Client: A phenylalanine on a helix, beside an open strand edge, marks this site on Centromere protein M from Chalcidoidea.

The target is: MAGVLRSCGAWNVDSVISFLIVATGQLCDKVFEVIQGSTRNRKYLIAVHKCESVSDILRSKPDLHVDFVVFAFDGRISHHVSEVEKNISLLDEFFIISGRACLVNCYGSPNTMGLMGHTANRLRDRYCLRLLSANVYNSEGLKNLGDRILNLAEALMGVNSGVPDLNMLTLL

The starting minibinder is: MPSNIERQIARYRGYELDIVDEDGLFYITIIDADGNVAATLLSADIADMDEAQRVAERWVDAR

Folding the sequences together gives this model.
Amino acid sequence: MAGVLRSCGAWNVDSVISFLIVATGQLCDKVFEVIQGSTRNRKYLIAVHKCESVSDILRSKPDLHVDFVVFAFDGRISHHVSEVEKNISLLDEFFIISGRACLVNCYGSPNTMGLMGHTANRLRDRYCLRLLSANVYNSEGLKNLGDRILNLAEALMGVNSGVPDLNMLTLL
Amino acid sequence: MPSNIERQIARYRGYELDIVDEDGLFYITIIDADGNVAATLLSADIADMDEAQRVAERWVDAR
């Protein structure tokens, strides 16, 4: 029976963020590269795991602890979108409710009126996750993606001394 | 100026620790006894190879 990917609860090192990248093909490697490229600006340890399917990671690493999940896809490819929905269903609901996941549309423009924009926006709205769009075939499009991913994870995990996180808890 | 890349391979509690330092950016691959990658760790806040090895060993101990 396939398990449900659980959020990390027990690893006792305050300066570590563990990422799982879920994407097909070379998009997984591209997202890893942009995270690696943004590491020089960070004061914490980054653990990175990659998979094309959450089912594969659940089978091979059933005790893996993950803090933040990145779903990368090309919104023009309906198979990519349906795989993202399948993989989200394998996450503990905590990841979705707490916003400890994000969507990355690798060919998108957030303001497009085309099918590509509508599809990615539908995923964002359905799961209430942050949506990032970047052209991963253009070096300028890649430069800021890693920082945006790491900044989301930092804000949600409280790695940078927690002041914004306290204010967010008060508002809840 | 050419990149300064240093590499060290160590063993700890049945794991292989493959540590790469590229101009202060550490890339640590932790490989289990079956030859599978257990983790990839990235850090720019590690001072030297000895510290990188201790970081990797702490990760293994926390398993």
């Amino acid at each position: 029976m396939a398990g449900v990917l659980r959020s990390c609860g027990a690893w006792n090192v305050d300066s570590v963020i563990s990422f799982l990248i879920v994407a097909t093909g070379q998009l997984c490697d591209k997202v890893f590269e942009v995270i690696q490229g943004s590491t020089r600006n960070r004061k914490y340890l980054i653990a990175v795991h990659k998979c094309e399917s959450v089912s594969d990671i659940l089978r091979s690493k059933p005790d893996l602890h993950v803090d933040f999940v990145v779903f990368a896809f090309d919104g023009r490819i309906s198979h990519h979108v349906s795989e993202v929905e399948k993989n989200i269903s394998l996450l503990d609901e905590f990841f979705i409710i707490s916003g400890r996941a994000c969507l990355v549309n690798c060919y998108g423009s957030p303001n497009t009126m085309g099918l590509m924009g509508h599809t990615a926006n539908r995923l964002r709205d359905r799961y209430c996750l942050r949506l990032l769009s970047a052209n991963v075939y253009n070096s300028e499009g890649l430069k800021n993606l890693g920082d945006r991913i790491l900044n989301l994870a930092e804000a949600l995990m409280g790695v940078n001394s927690g002041v914004p996180d306290l204010n967010m808890l008060t508002l809840l | 100026m050419p990149s300064n890349i240093e590499r060290q391979i160590a063993r700890y509690r049945g794991y292989e620790l493959d540590i790469v330092d590229e101009d202060g950016l550490f890339y640590i691959t932790i490989i289990d006894a079956d030859g599978n990658v257990a983790a990839t760790l990235l850090s720019a806040d590690i001072a030297d190879m000895d510290e990188a090895q201790r970081v990797a060993e702490r990760w293994v101990d926390a398993r």

Consultant: All structures and binding changes here come from a prediction model, not from experiments. The binder's fourth strand pairs with that edge through backbone hydrogen bonds to target Ile46 and Val48, while binder Tyr27, Thr40 and Leu42 gather around the phenylalanine, Phe32.

Client: What does valine in place of Ala39, on the binder's fourth strand, do?

Consultant: Predicted affinity rises sharply, and this becomes the current lead. Alanine only grazes target His49, whereas valine rests against both Ala47 and His49, and binder Ala38 gains a backbone hydrogen bond to that histidine. Branched valine suits strands, so it probably steadies the pairing while filling space.

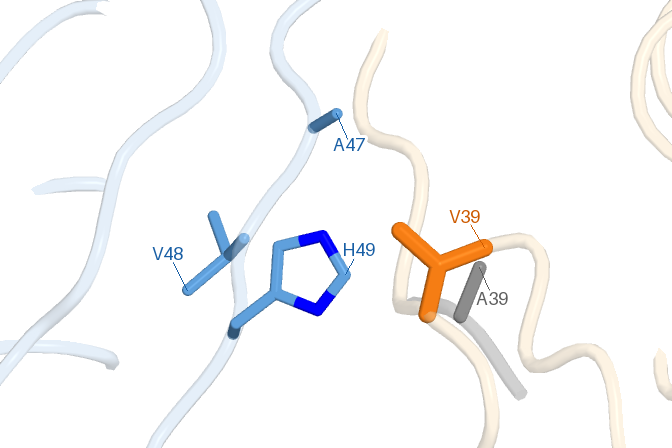
Valine (orange) in place of Ala39 (gray), with target Ala47, Val48 and His49 in blue. Here and below, any dashes link polar atoms that lie close in one sampled model; only those that persist from model to model count as bonds in the text.

Client: And serine in place of Ala44, alanine in place of Val55 and tyrosine in place of Trp59?

Consultant: That scores below the current lead. In a loop, serine keeps the contact with target Arg40 and adds hydrogen bonds to the backbone of Thr39, Asn41 and Arg42. On the binder's helix, position 55 loses target Leu45, and position 59 trades target Trp11 for faint contact with Ala47 and His49. Lost packing may outweigh the new bonds, but this step isolates no mutation.

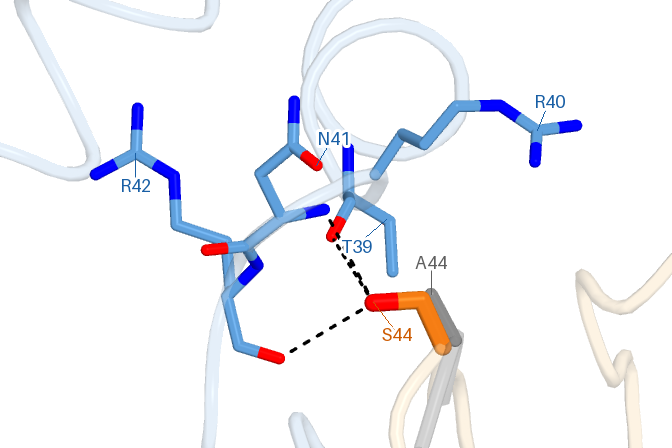
Serine in place of Ala44, with target Thr39, Arg40, Asn41 and Arg42.

Client: How about tryptophan in place of Ala38, phenylalanine in place of Thr40 and asparagine in place of Trp59?

Consultant: The modelled interface deteriorates badly, and the binder cannot be placed reliably. In the lead, Ala38 makes backbone hydrogen bonds to target His49 and Lys61, Thr40 meets target Phe32 and Val48, and Trp59 touches target Trp11. Two large rings might crowd the pairing strand.

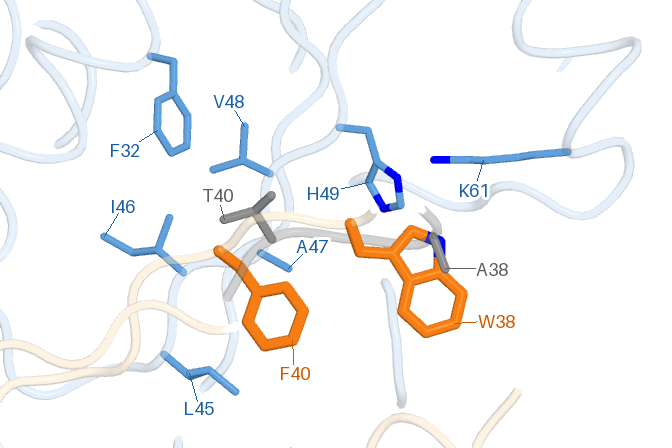
Phenylalanine in place of Thr40 and tryptophan in place of Ala38, overlaid on the earlier pose near target Phe32, Val48, His49 and Lys61.

Client: Lysine in place of Leu42, glycine in place of Asp45 and arginine in place of Ala62?

Consultant: Predicted affinity falls steeply, leaving no dependable pose. Leu42 had nestled among target Phe32, Gln36 and Ile46, with binder Asp45 against target Lys43 and binder Ala62 against target Trp11. A charge in leucine's largely nonpolar seat is one plausible cause.

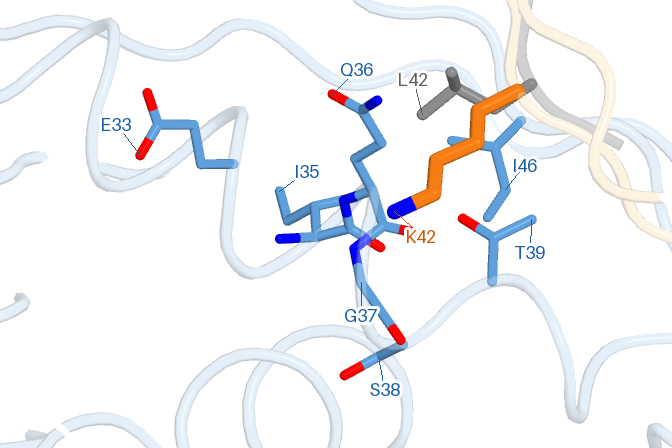
Lysine in place of Leu42, overlaid on the earlier pose near target Ile35, Gln36, Thr39 and Ile46.

Client: What of tyrosine in place of Trp59 alone?

Consultant: It scores level with the current lead, which stays. The smaller ring leaves target Trp11 and skims Ala47 and His49, while binder Asp45 loses target Lys43. Those contacts seem dispensable, which points to position 44 or 55 in the earlier step containing this tyrosine.

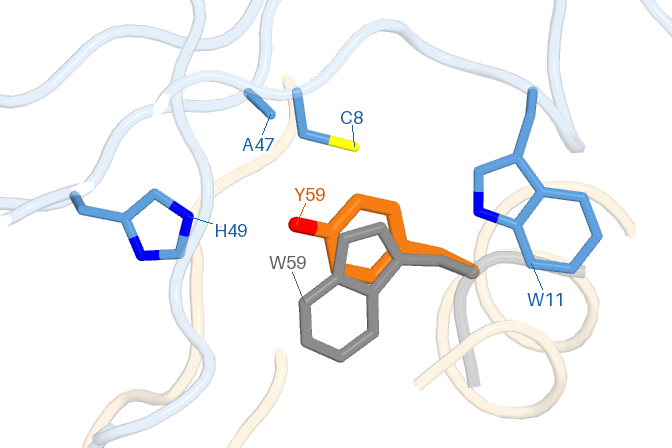
Tyrosine in place of Trp59, with target Cys8, Trp11, Ala47 and His49.

Client: Asparagine in place of Val37, lysine in place of Ser43 and glutamate in place of Asp45?

Consultant: This is predicted to bind far more weakly, and its placement is uncertain. Previously, Val37 made a backbone hydrogen bond to target Lys61, Ser43 brushed target Thr39 and Leu45, and Asp45 met target Lys43. The new lysine might be repelled by that positively charged target loop, though the mutations cannot be separated.

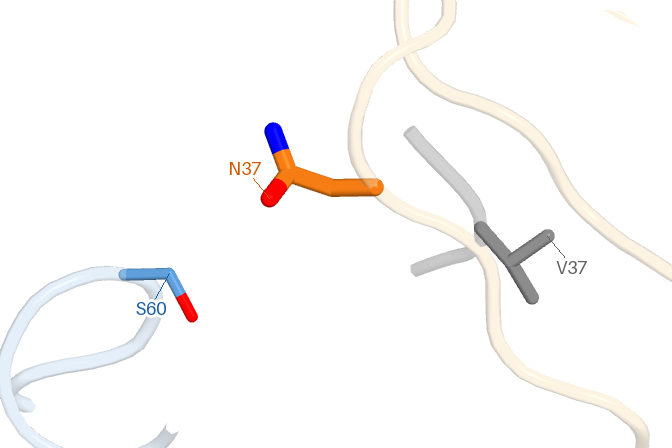
Asparagine in place of Val37, overlaid on the earlier pose near target Ser60.

Client: How does isoleucine in place of Val55, in the helix, fare?

Consultant: Predicted affinity falls. Valine sits against target Leu45, while isoleucine, though larger, hardly reaches it. Shape seems to matter more here than added nonpolar bulk.

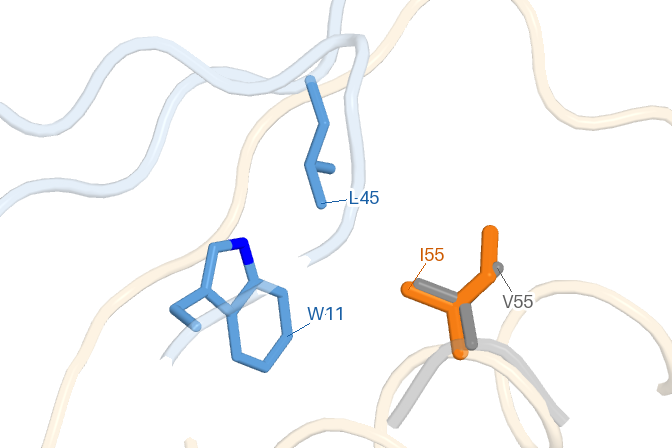
Isoleucine in place of Val55, with target Trp11 and Leu45.

Client: Serine in place of Thr40, alanine in place of Leu42 and arginine in place of Ala44?

Consultant: That scores far below the current lead, with no trustworthy pose. Both fourth-strand side chains covering target Phe32 shrink, and a positive charge arrives where alanine touched target Arg40. Lost packing and repulsion could each contribute.

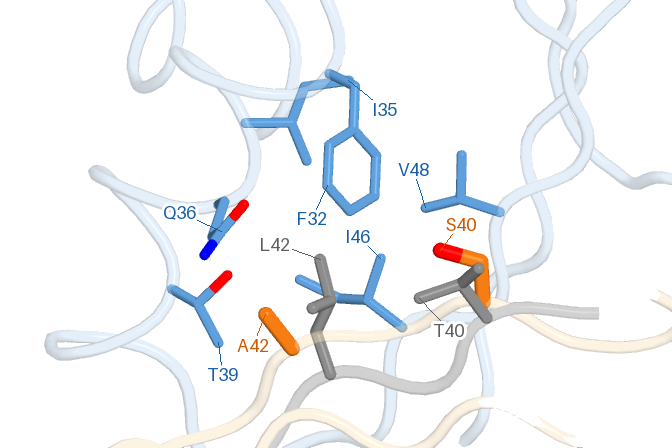
Alanine in place of Leu42 and serine in place of Thr40, overlaid on the earlier pose near target Phe32, Gln36, Ile46 and Val48.

Client: And asparagine in place of Tyr27, on the third strand?

Consultant: It is predicted to bind more tightly and becomes the current lead. In the previous lead, tyrosine lies against target Gln36 and hydrogen-bonds to it; asparagine only brushes Phe32 and Gln36. Reduced contact does not explain the gain, though removing a bulky ring may let the target helix settle.

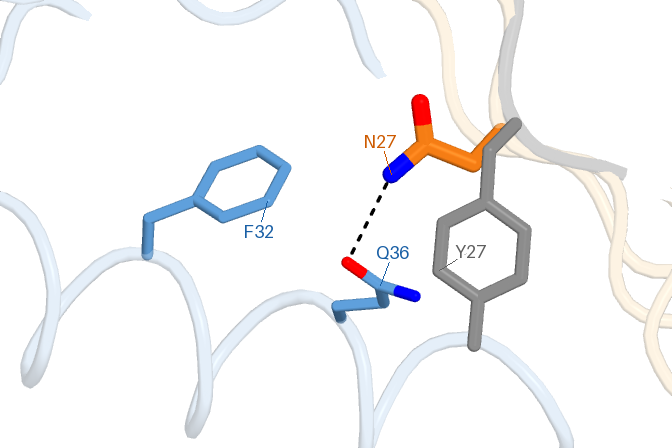
Asparagine in place of Tyr27, with target Phe32 and Gln36.

Client: Glutamine in place of Arg63, at the binder's C-terminus?

Consultant: Predicted affinity is essentially unchanged, and the lead stands. Neither side chain holds a lasting contact with the target.

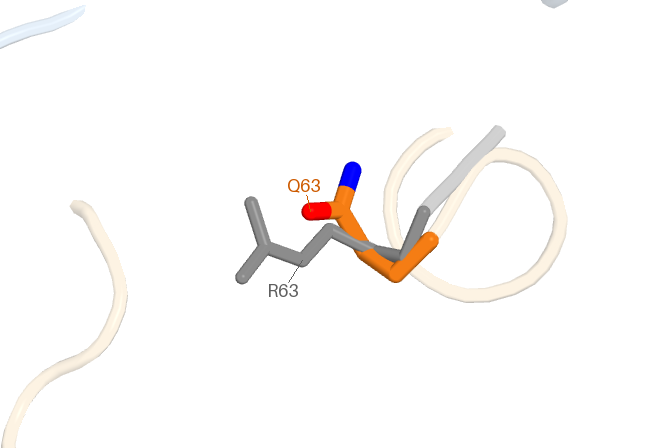
Glutamine in place of Arg63, with no target residue close enough to draw.

Client: What about arginine in place of Gln8, alanine in place of Val39 and serine in place of Ala44?

Consultant: The modelled interface deteriorates greatly. Position 8, on the first strand, stays off the target, and serine again bonds to the target backbone, at Thr39 and Arg42. Binder Leu41 gains target Leu45, but valine's packing against target Ala47 and His49 goes, as does binder Ala38's bond to that histidine. Given its effect alone, losing valine is the likeliest cause.

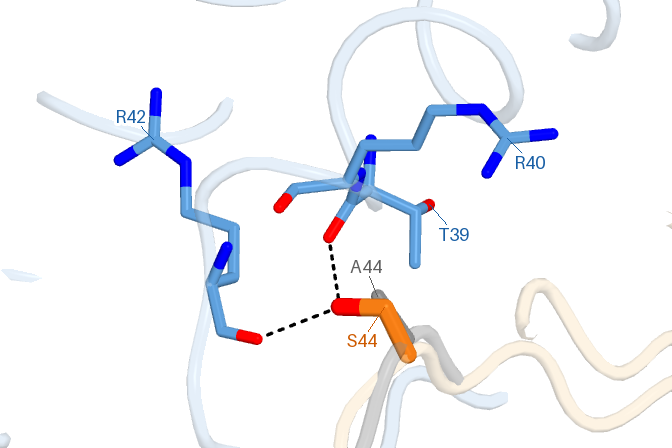
Serine in place of Ala44, with target Thr39, Arg40 and Arg42.

Client: Leucine in place of Asn27?

Consultant: It scores about even with the current lead, so asparagine stays. Leucine leans on target Phe32, which asparagine only grazes, yet that brings no evident advantage.

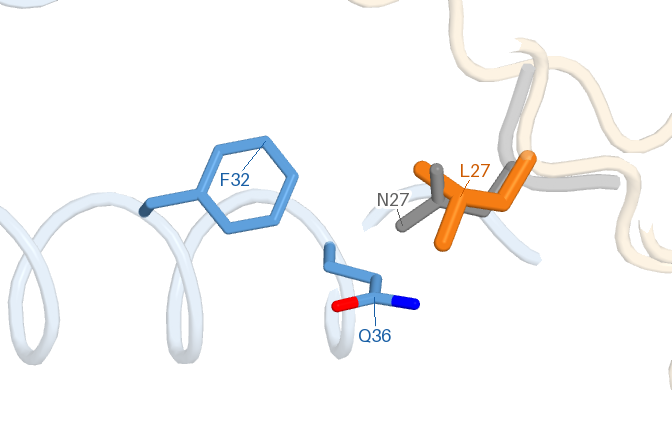
Leucine in place of Asn27, with target Phe32 and Gln36.

Client: Asparagine in place of Asp21, on the second strand?

Consultant: Predicted affinity holds steady, and the mutation is not kept. Neither residue engages the target, so this charge appears to matter little.

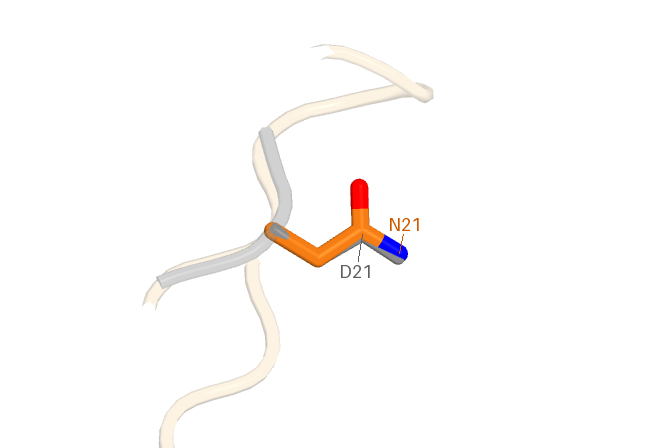
Asparagine in place of Asp21, with no target residue close enough to draw.

Client: What happens with alanine in place of Leu41, on the fourth strand?

Consultant: The design is predicted to bind more weakly. Leucine covers target Ala47, whereas alanine meets Trp11 and Leu45. Binder Val39, Leu42 and Val55 also lose their packing against target Ala47, Ile46 and Leu45, respectively, suggesting that leucine helps seat its neighbours.

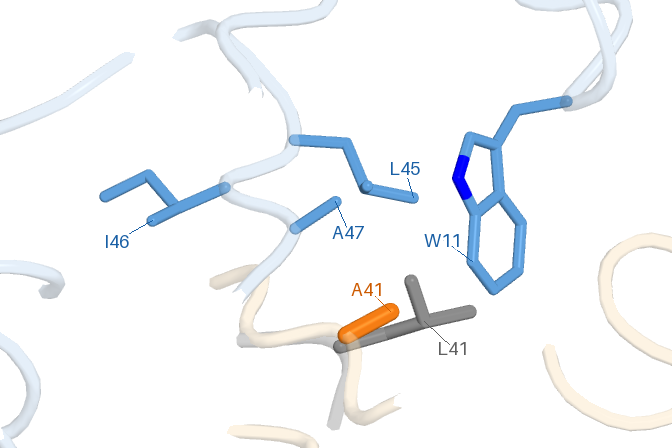
Alanine in place of Leu41, with target Trp11, Leu45, Ile46 and Ala47.

Client: Serine in place of Met1, leucine in place of Val60 and glutamine in place of Arg63?

Consultant: The modelled interface improves, and all three enter the current lead. These positions, at the chain ends and in the helix, have no stable target contact before or after, so contacts offer no explanation. Glutamine alone was neutral, which suggests the other mutations or the combination.

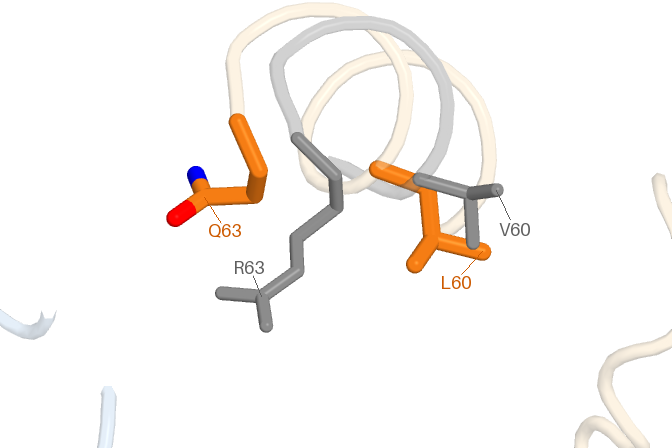
Glutamine in place of Arg63 and leucine in place of Val60, with no target residue close enough to draw.

Client: Aspartate in place of Asn27?

Consultant: Predicted affinity barely moves, and asparagine remains. In this lead it hydrogen-bonds to target Gln36, as does the similarly shaped aspartate.

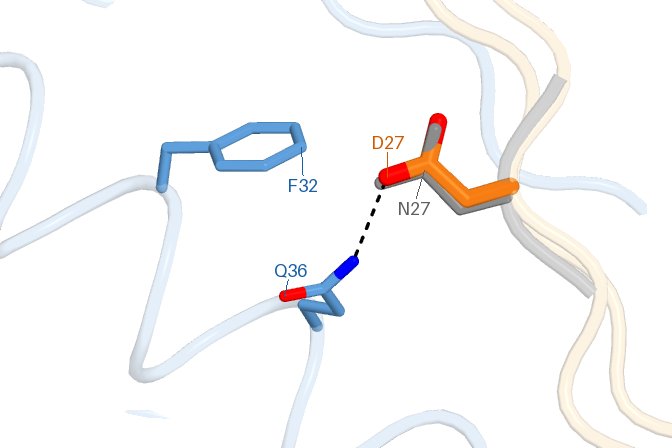
Aspartate in place of Asn27, with target Phe32 and Gln36.

Client: Which design ranks highest overall?

Consultant: The one carrying Ser1, Asn27, Val39, Leu60 and Gln63. It scores far above the start, with a confidently predicted interface.

Its sequence is: SPSNIERQIARYRGYELDIVDEDGLFNITIIDADGNVAVTLLSADIADMDEAQRVAERWLDAQ

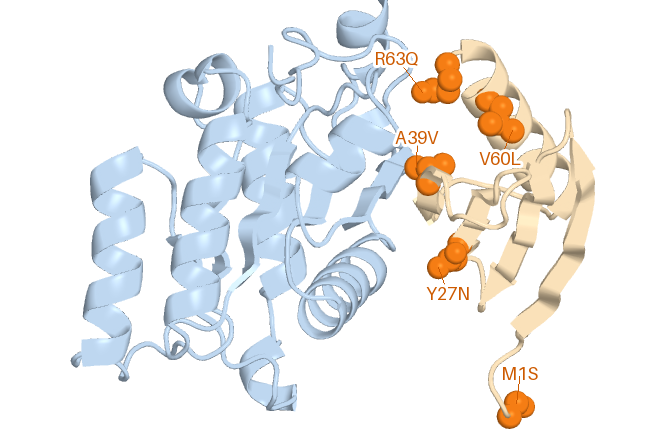
The final complex, with the target pale blue, the binder pale orange and side chains that differ from the start as orange spheres.

Client: So what does this target want from a binder?

Consultant: The predictions favor a strand paired with target Ile46 and Val48 and furnished with medium-sized, mostly nonpolar side chains. Binder Val39 and Leu41 cover target Ala47, with the valine also reaching His49, and alanine does worse at either position. Binder Thr40 and Leu42 cover target Phe32, though they were changed only alongside other residues.

Around that strand, the predictions prefer valine to isoleucine at binder position 55, against target Leu45. Position 27 does better with something smaller than tyrosine, whether polar or nonpolar. Binder Glu22, Asp23, Leu25 and Ala44 hold target Arg40, and extra hydrogen bonds from serine at 44 rescued neither variant carrying it. Combinations that put large rings or positive charges on or beside the pairing strand are best avoided, since each lost a reliable predicted pose.